Researcher: The target is PTS sugar transporter subunit IIA, with this sequence: MTQLAGESAFCQQILQQMTLQPIGSQGMDMNAVLSAIVTAVPDEYVKDRLEVAQRLKKRLDLAPLGLPGSHLALLHTRTRAVSKCFFAIYDLAEPIAMTAMDQSKIMVKRQLLLLAPEDLPEASANVLGMISSFLVMSDQTLQLFESGNCQEIAAAIAQQYLGQVTQRLNQARGQS

The starting binder is this nanobody: EVQLVESGGGLVQAGGSLRLSCVASGITSELVYMAWYRQPPGNERDWVATILNGRTYYADSVKGRFTVSRDNAKNTLYLQMNSLEPEDTATYYCWDNYLEIWGQGTLVTVSS

Co-folded model of the target and the binder:
Amino acid sequence: MTQLAGESAFCQQILQQMTLQPIGSQGMDMNAVLSAIVTAVPDEYVKDRLEVAQRLKKRLDLAPLGLPGSHLALLHTRTRAVSKCFFAIYDLAEPIAMTAMDQSKIMVKRQLLLLAPEDLPEASANVLGMISSFLVMSDQTLQLFESGNCQEIAAAIAQQYLGQVTQRLNQARGQS
Amino acid sequence: EVQLVESGGGLVQAGGSLRLSCVASGITSELVYMAWYRQPPGNERDWVATILNGRTYYADSVKGRFTVSRDNAKNTLYLQMNSLEPEDTATYYCWDNYLEIWGQGTLVTVSS
């Protein structure tokens, strides 16, 4: 019960604060775009922008982060340099070539950013996991994140979360 | 505290099969975005496969031979490895993309 209350409060906080904005990318590679994206994050969410940018670049070196069959990439890091969880969407002014998770080459037009503090509560981690699961749940959800506006995406995430809470509560009642 | 523990490694002849398991403890929904990596002796850690929710992706060298699956009820990620070759010899690691944690690894040795 306490965990569901924390999840709901965090989900509402994320949905109220999530943004979708353009970001300049002309003449830039992905590392330069990452630096620009981190610069655009509001001060209240980050303690050390250089550390956040370096962590994101390290994640790119670890594995390709583009989503196959789309124009999306998902960037995530968890670090002390983040003060609070931050979810934002950036429309790139110019598409950038990137290697996708299946090793194919895609043109990224929209960058999803997910930042988490190192001491992330379990309730918050559950919500972030749900958002990522929803992103790739179907071709329709992937297209929503790729083409939707901020309000459409936020509304869909809220509906998905409510559905999961309902299912979890029904399963708990069925077991009691 | 979240931990990832791999198991199922061992010695197998070329052409054989093994199934690796990665049990995640201390989480309930963090198996959404996970991967398998391997480190051949004396080499860097190489990506093997990724699962993001219901979608799976494979390195070209293992495609068609390896399958990732998960059992959310048991918080367990699996790697089914078929038609094993000596080049598959490595320590295999489970990685949670969100928590940025590695398991301790499980050794697979494929003899010719």

Where does it sit?

Modeller: Numbering runs sequentially along each chain, without an antibody scheme. CDR1 lies along the target helix bearing Asn126 and Ser133, CDR2 covers target Met101 and Val136, and CDR3 reaches target Arg59 and His76. Framework aromatics rest on target Leu62 and Gln103. The structures are model-generated and the binding effects are predicted from them, so neither is measured.

Researcher: What does the first trial, R55H with N97E, do to binding?

Modeller: It is predicted to enhance binding, and becomes the baseline. Binder His55 gives up arginine's salt bridge to target Asp139, but keeps the hydrogen bond to Val136's backbone and packs against that residue. Binder Glu97 replaces hydrogen bonds to target Arg59 with a salt bridge and touches His76. That charge pairing may help, though neither mutation is tested alone.

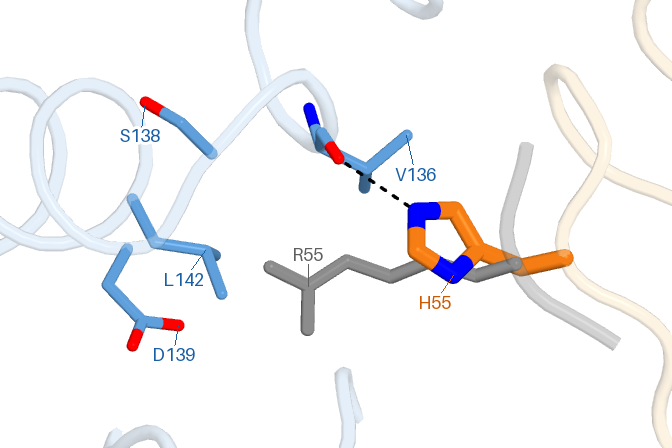
R55H near target Val136 and Asp139, with the old side chain gray, the new one orange and target residues blue. Here and below, any dashes link polar atoms that lie close in one sampled model; some don't hold up in repeat predictions, and the text doesn't count them.

Researcher: Is binding preserved, improved or reduced following E100Q?

Modeller: Improved, in the prediction, so it carries forward. Binder Glu100 had a salt bridge to target Arg55 and contacts with Thr77 and Arg78. Neutral glutamine lies against target His76 and Arg78, while binder Ser29 and Tyr33 gain hydrogen bonds. The salt bridge appears dispensable.

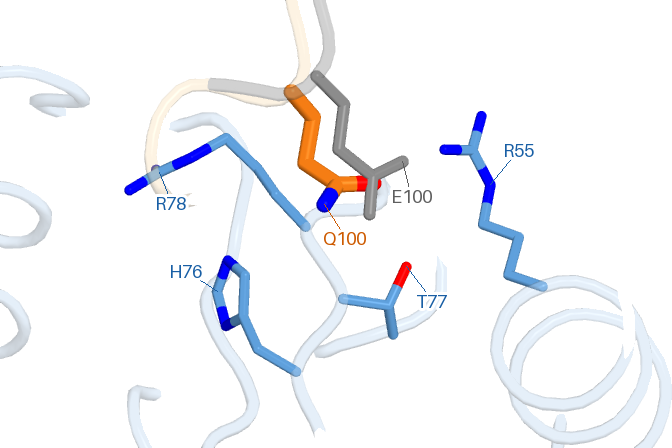
E100Q beside target Arg55, His76, Thr77 and Arg78.

Researcher: If Q100D went in, would the complex be more or less stable?

Modeller: Far less stable, as modelled, so Gln100 stays. Aspartate pairs with target Arg55 but loses the packing on His76 and Arg78. Being one carbon shorter, it probably cannot reach that strand as glutamine and glutamate do.

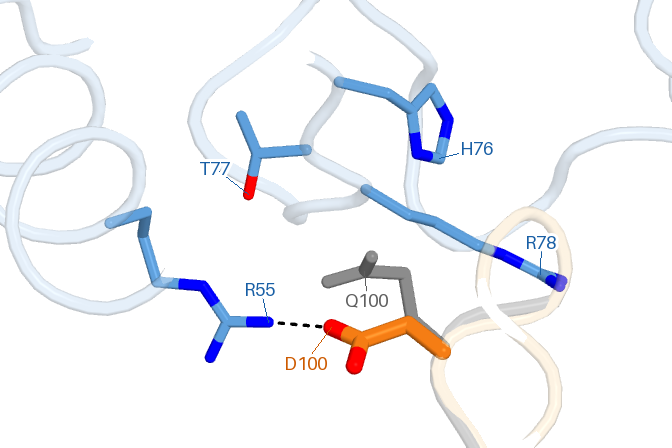
Q100D beside target Arg55, His76, Thr77 and Arg78.

Researcher: Is the Y98I variant predicted to be the better binder?

Modeller: Yes, and it becomes the baseline. Binder Tyr98 touched target His76, Leu114 and the helix, hydrogen-bonding to Ser132. Isoleucine keeps the helix contacts at Ala125, Leu128 and Gly129, and its backbone bonds to His76. A compact hydrophobic side chain may fit this nonpolar patch more easily, letting the loop settle against the strand.

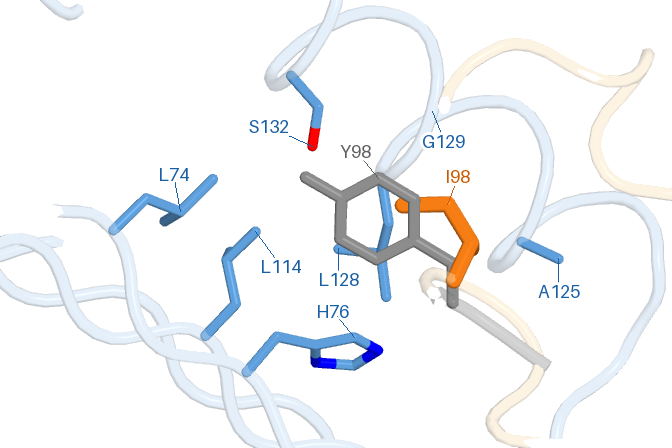
Y98I among target His76, Leu114, Ala125, Leu128, Gly129 and Ser132.

Researcher: What do Y57F and E97Y together do to binding?

Modeller: They are predicted to impair it severely, and are dropped. In the baseline, binder Tyr57 rests on target Pro68, Met101 and Asp102, and binder Glu97 pairs with target Arg59. The variant cannot be placed reliably, so its contacts are unknown. Losing the charge pair is a plausible cause, but either mutation could be responsible.

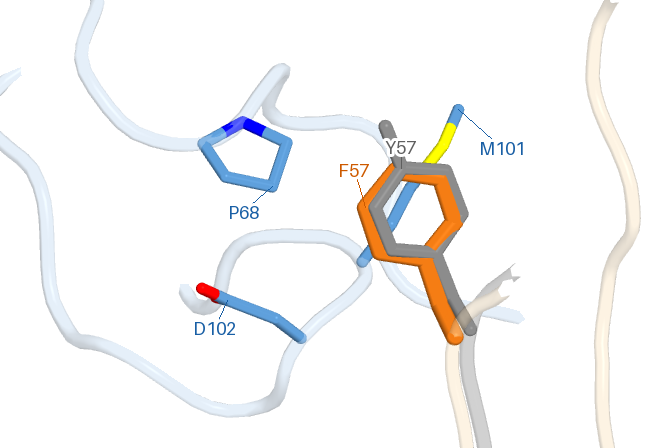
Y57F with target Pro68, Met101 and Asp102.

Researcher: How does binding fare following N53G and L99R?

Modeller: It is predicted to improve, and both join the baseline. Binder Arg99 keeps leucine's backbone hydrogen bond to target Arg78, adding a salt bridge to Glu122 and packing on Ala125. Binder Gly53 surrenders asparagine's hydrogen bonds to target Ser133. The new charge pair may outweigh that loss, although the trial doesn't separate the two.

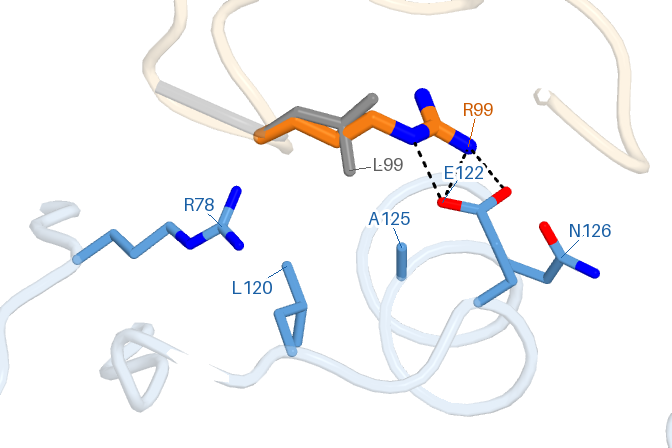
L99R near target Arg78, Glu122 and Ala125.

Researcher: Would S29G with Q100E make the complex more or less stable?

Modeller: About equally stable, by prediction, so the baseline stands. Binder Gly29 loses serine's hydrogen bond to target Asn126. Binder Glu100 regains the salt bridge to target Arg55 while still touching Thr77 and Arg78. Glutamine's earlier advantage may therefore depend on the surrounding sequence.

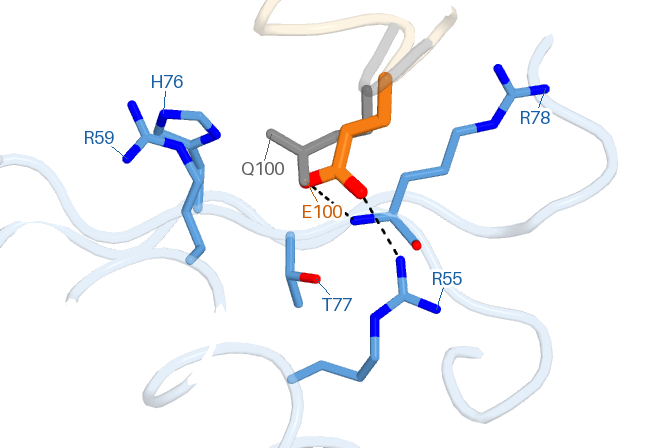
Q100E beside target Arg55, His76, Thr77 and Arg78.

Researcher: Is Y57H predicted to bind better?

Modeller: No, it is predicted comparable, and Tyr57 stays. Histidine loses tyrosine's contact with target Asp102 but still covers Pro68 and Met101, suggesting that a smaller ring can do the same job.

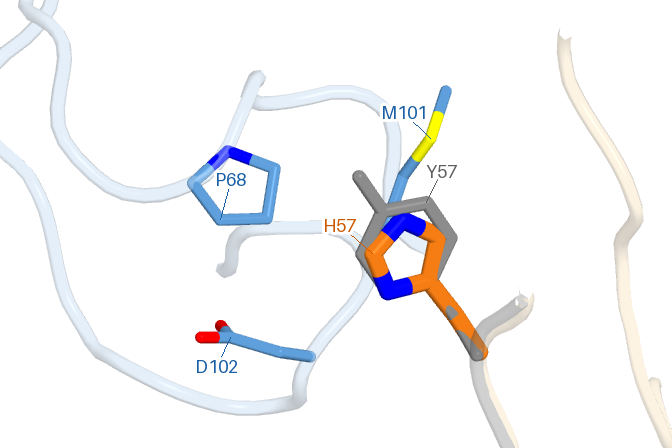
Y57H against target Pro68, Met101 and Asp102.

Researcher: What does I101E do?

Modeller: It leaves predicted binding about unchanged and isn't kept. Binder Ile101 only grazes target Arg78, whereas glutamate forms a salt bridge with it. The cost of pulling water from both charges may cancel their attraction.

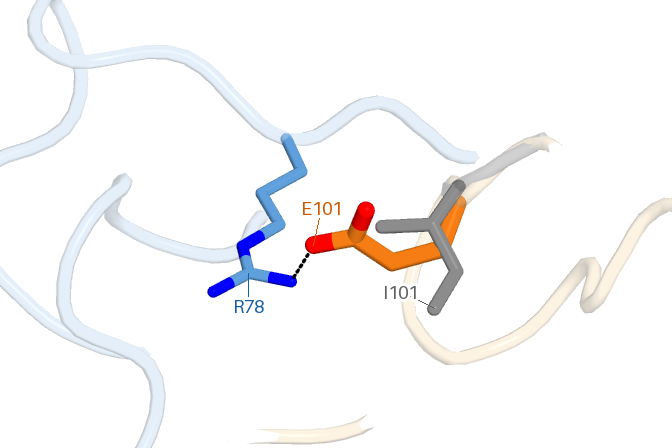
I101E next to target Arg78.

Researcher: Is binding preserved, improved or reduced after I98V?

Modeller: Preserved, as computed, and the baseline keeps Ile98. Valine touches the same target residues, Ala125, Leu128 and Gly129, and retains the backbone bond to His76. Isoleucine's extra carbon seems to matter little.

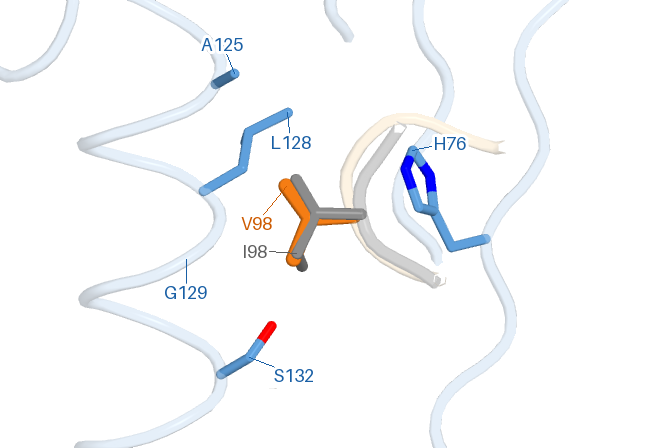
I98V among target His76, Ala125, Leu128 and Gly129.

Researcher: If L52K and H55Y went in, how stable would the complex be?

Modeller: Much less stable in the prediction, so both are discarded. Like leucine, binder Lys52 contacts target Met101 and Val136, and it adds a hydrogen bond to Ser132, but it brings a charge into greasy surroundings. Binder Tyr55 loses histidine's hydrogen bond and most of its contact with target Val136. Either change could be costly.

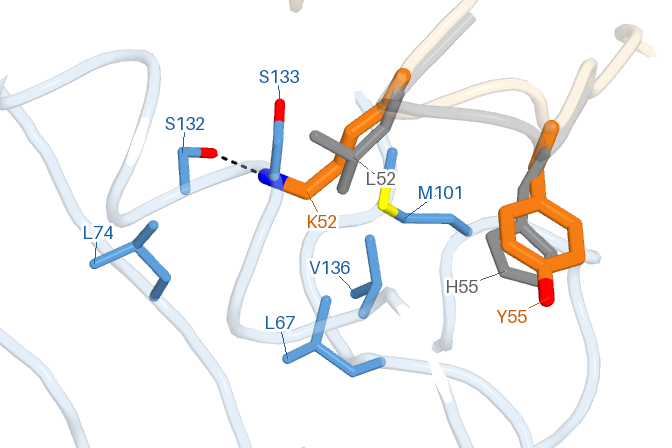
L52K and H55Y near target Met101, Ser132 and Val136.

Researcher: Is the variant with L52F and Y57R the better binder?

Modeller: No, it is predicted far worse, and the baseline holds. Binder Leu52 and Tyr57 both lean on target Met101, but the variant has no dependable pose to compare. Extra bulk at one position or charge at the other might disrupt that packing.

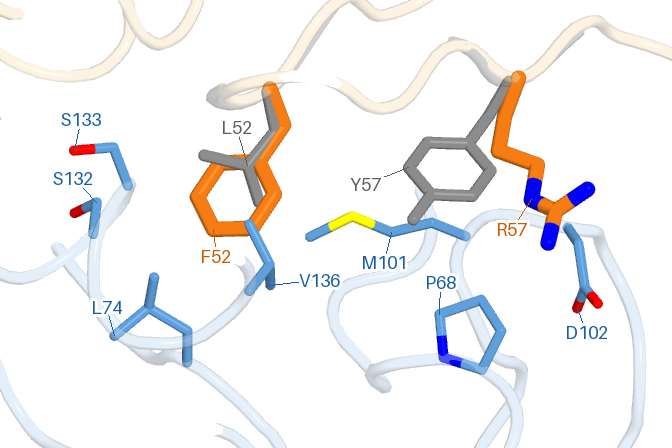
L52F and Y57R, laid onto the baseline's pose, near target Pro68, Met101 and Val136.

Researcher: What does Y57Q alone do to binding?

Modeller: It greatly impairs predicted binding and is set aside. Glutamine keeps target Met101 but leaves Pro68 and Asp102 for Ala63 and the backbone of Pro64. The binder shifts, and its Thr28 and Ser29 lose hydrogen bonds. Since histidine is tolerated, a flat ring against target Pro68 may help hold the pose.

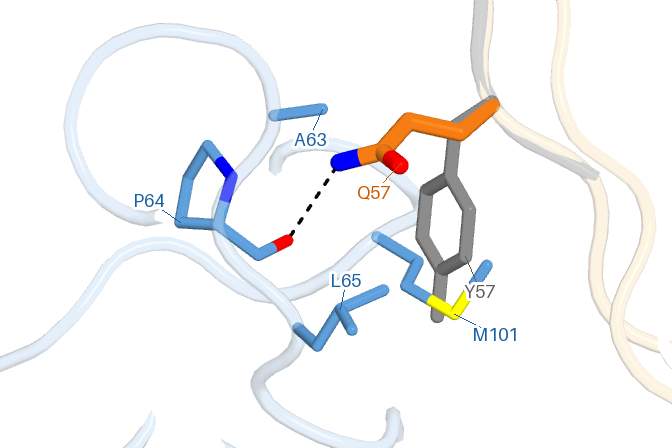
Y57Q, with the old binder laid onto the new pose, near target Ala63, Pro64 and Met101.

Researcher: Do I27V and I101T preserve, improve or reduce binding?

Modeller: They are expected to preserve it, and neither is adopted. Before and after, binder position 27 only brushes target Glu122, and binder position 101 only brushes target Arg78, so there seems little to lose.

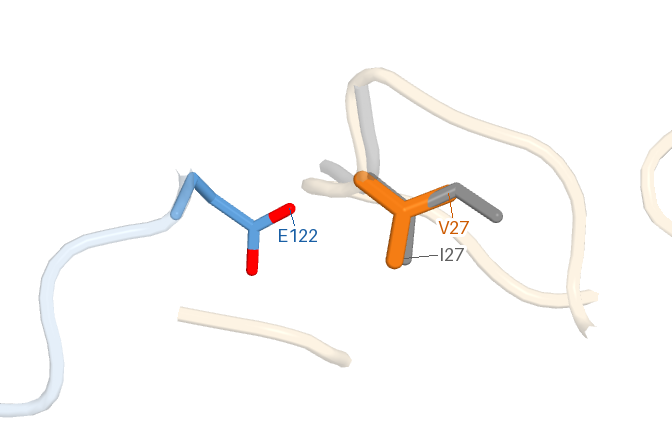
I27V near target Glu122.

Researcher: Would L52H with Y58F change the complex's stability?

Modeller: It is modelled as about equally stable, leaving the baseline in place. Binder His52 keeps leucine's packing on target Met101 and Val136 and adds hydrogen bonds to Ser132. Binder Phe58 loses the bond that tyrosine's backbone made to target Gln103. These effects may be small or may offset each other.

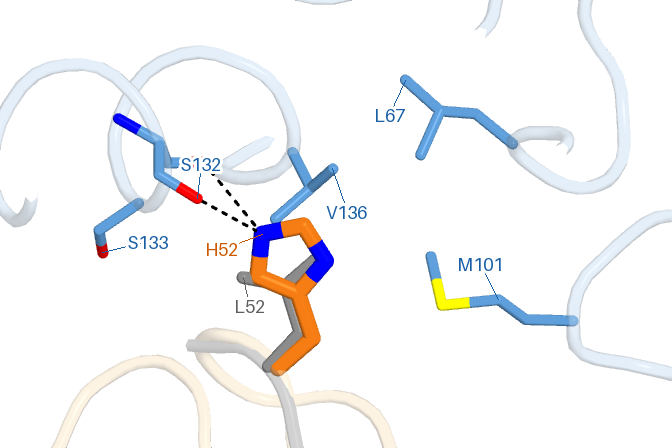
L52H among target Met101, Ser132 and Val136.

Researcher: Is T28N predicted to be better?

Modeller: No, predicted comparable, so Thr28 remains. Threonine hydrogen-bonds to target Gln3 and Asn126, while asparagine scarcely reaches Gln3. Those bonds apparently contribute little, perhaps because water can replace them.

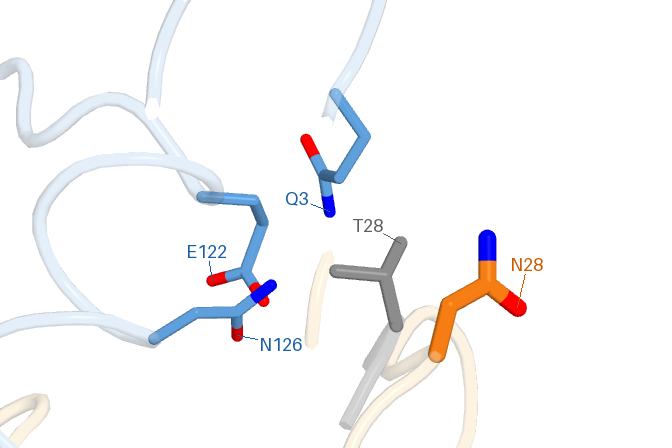
T28N near target Gln3, Glu122 and Asn126.

Researcher: What do S29G and H55R do to binding?

Modeller: They leave it essentially unchanged in the prediction, and aren't carried forward. Binder Gly29 again loses the bond to target Asn126. Binder Arg55 keeps histidine's contacts with target Val136 and restores the salt bridge to Asp139. This hints that N97E mattered more in the first trial, though S29G clouds the comparison.

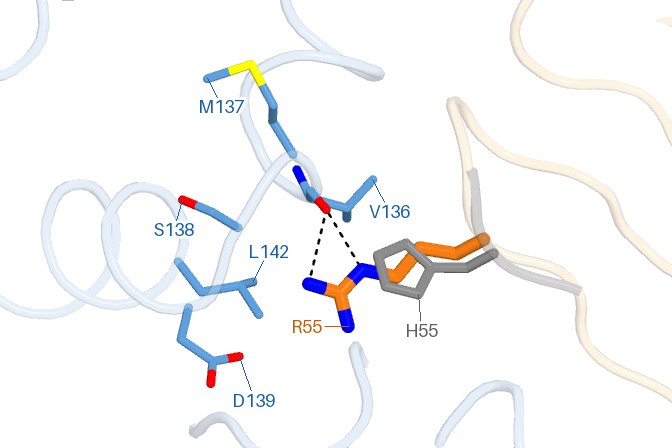
H55R near target Val136 and Asp139.

Researcher: Which design is best overall?

Modeller: The one carrying N53G, R55H, N97E, Y98I, L99R and E100Q. It is predicted to bind far better than the start, with a confidently modelled interface. Its sequence is: EVQLVESGGGLVQAGGSLRLSCVASGITSELVYMAWYRQPPGNERDWVATILGGHTYYADSVKGRFTVSRDNAKNTLYLQMNSLEPEDTATYYCWDEIRQIWGQGTLVTVSS

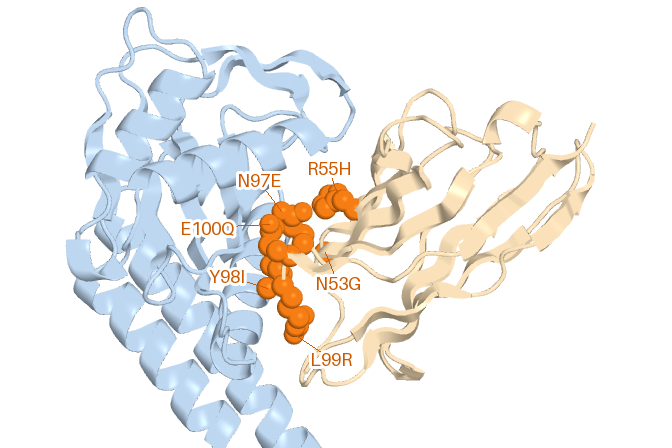
The final complex, with the target pale blue, the binder pale orange and side chains that differ from the start as orange spheres.

Researcher: What does this target want from a binder?

Modeller: The predictions favor a CDR3 whose backbone bonds to target His76 and Arg78. The clearest preferences are a compact hydrophobic residue at binder position 98, isoleucine or valine, and enough reach at 100, with glutamine favored and glutamate sometimes comparable. Binder Glu97 and Arg99 complement target Arg59 and Glu122, though each arrived alongside another mutation.

In CDR2, they favor a ring at 57, tyrosine or histidine, over target Pro68 and Met101. Leucine or histidine at binder position 52 and histidine or arginine at 55 suit the surface around target Val136. Binder Tyr37, Trp47 and Trp102 supply framework packing, untested by mutation, while positions 27 to 29 and 101 tolerate the changes tried.

The predictions argue against Asp100 and Gln57 in the binder, and against the pairs Y57F with E97Y, L52K with H55Y, and L52F with Y57R. An added salt bridge does not reliably improve predicted binding, especially when it comes at the expense of packing.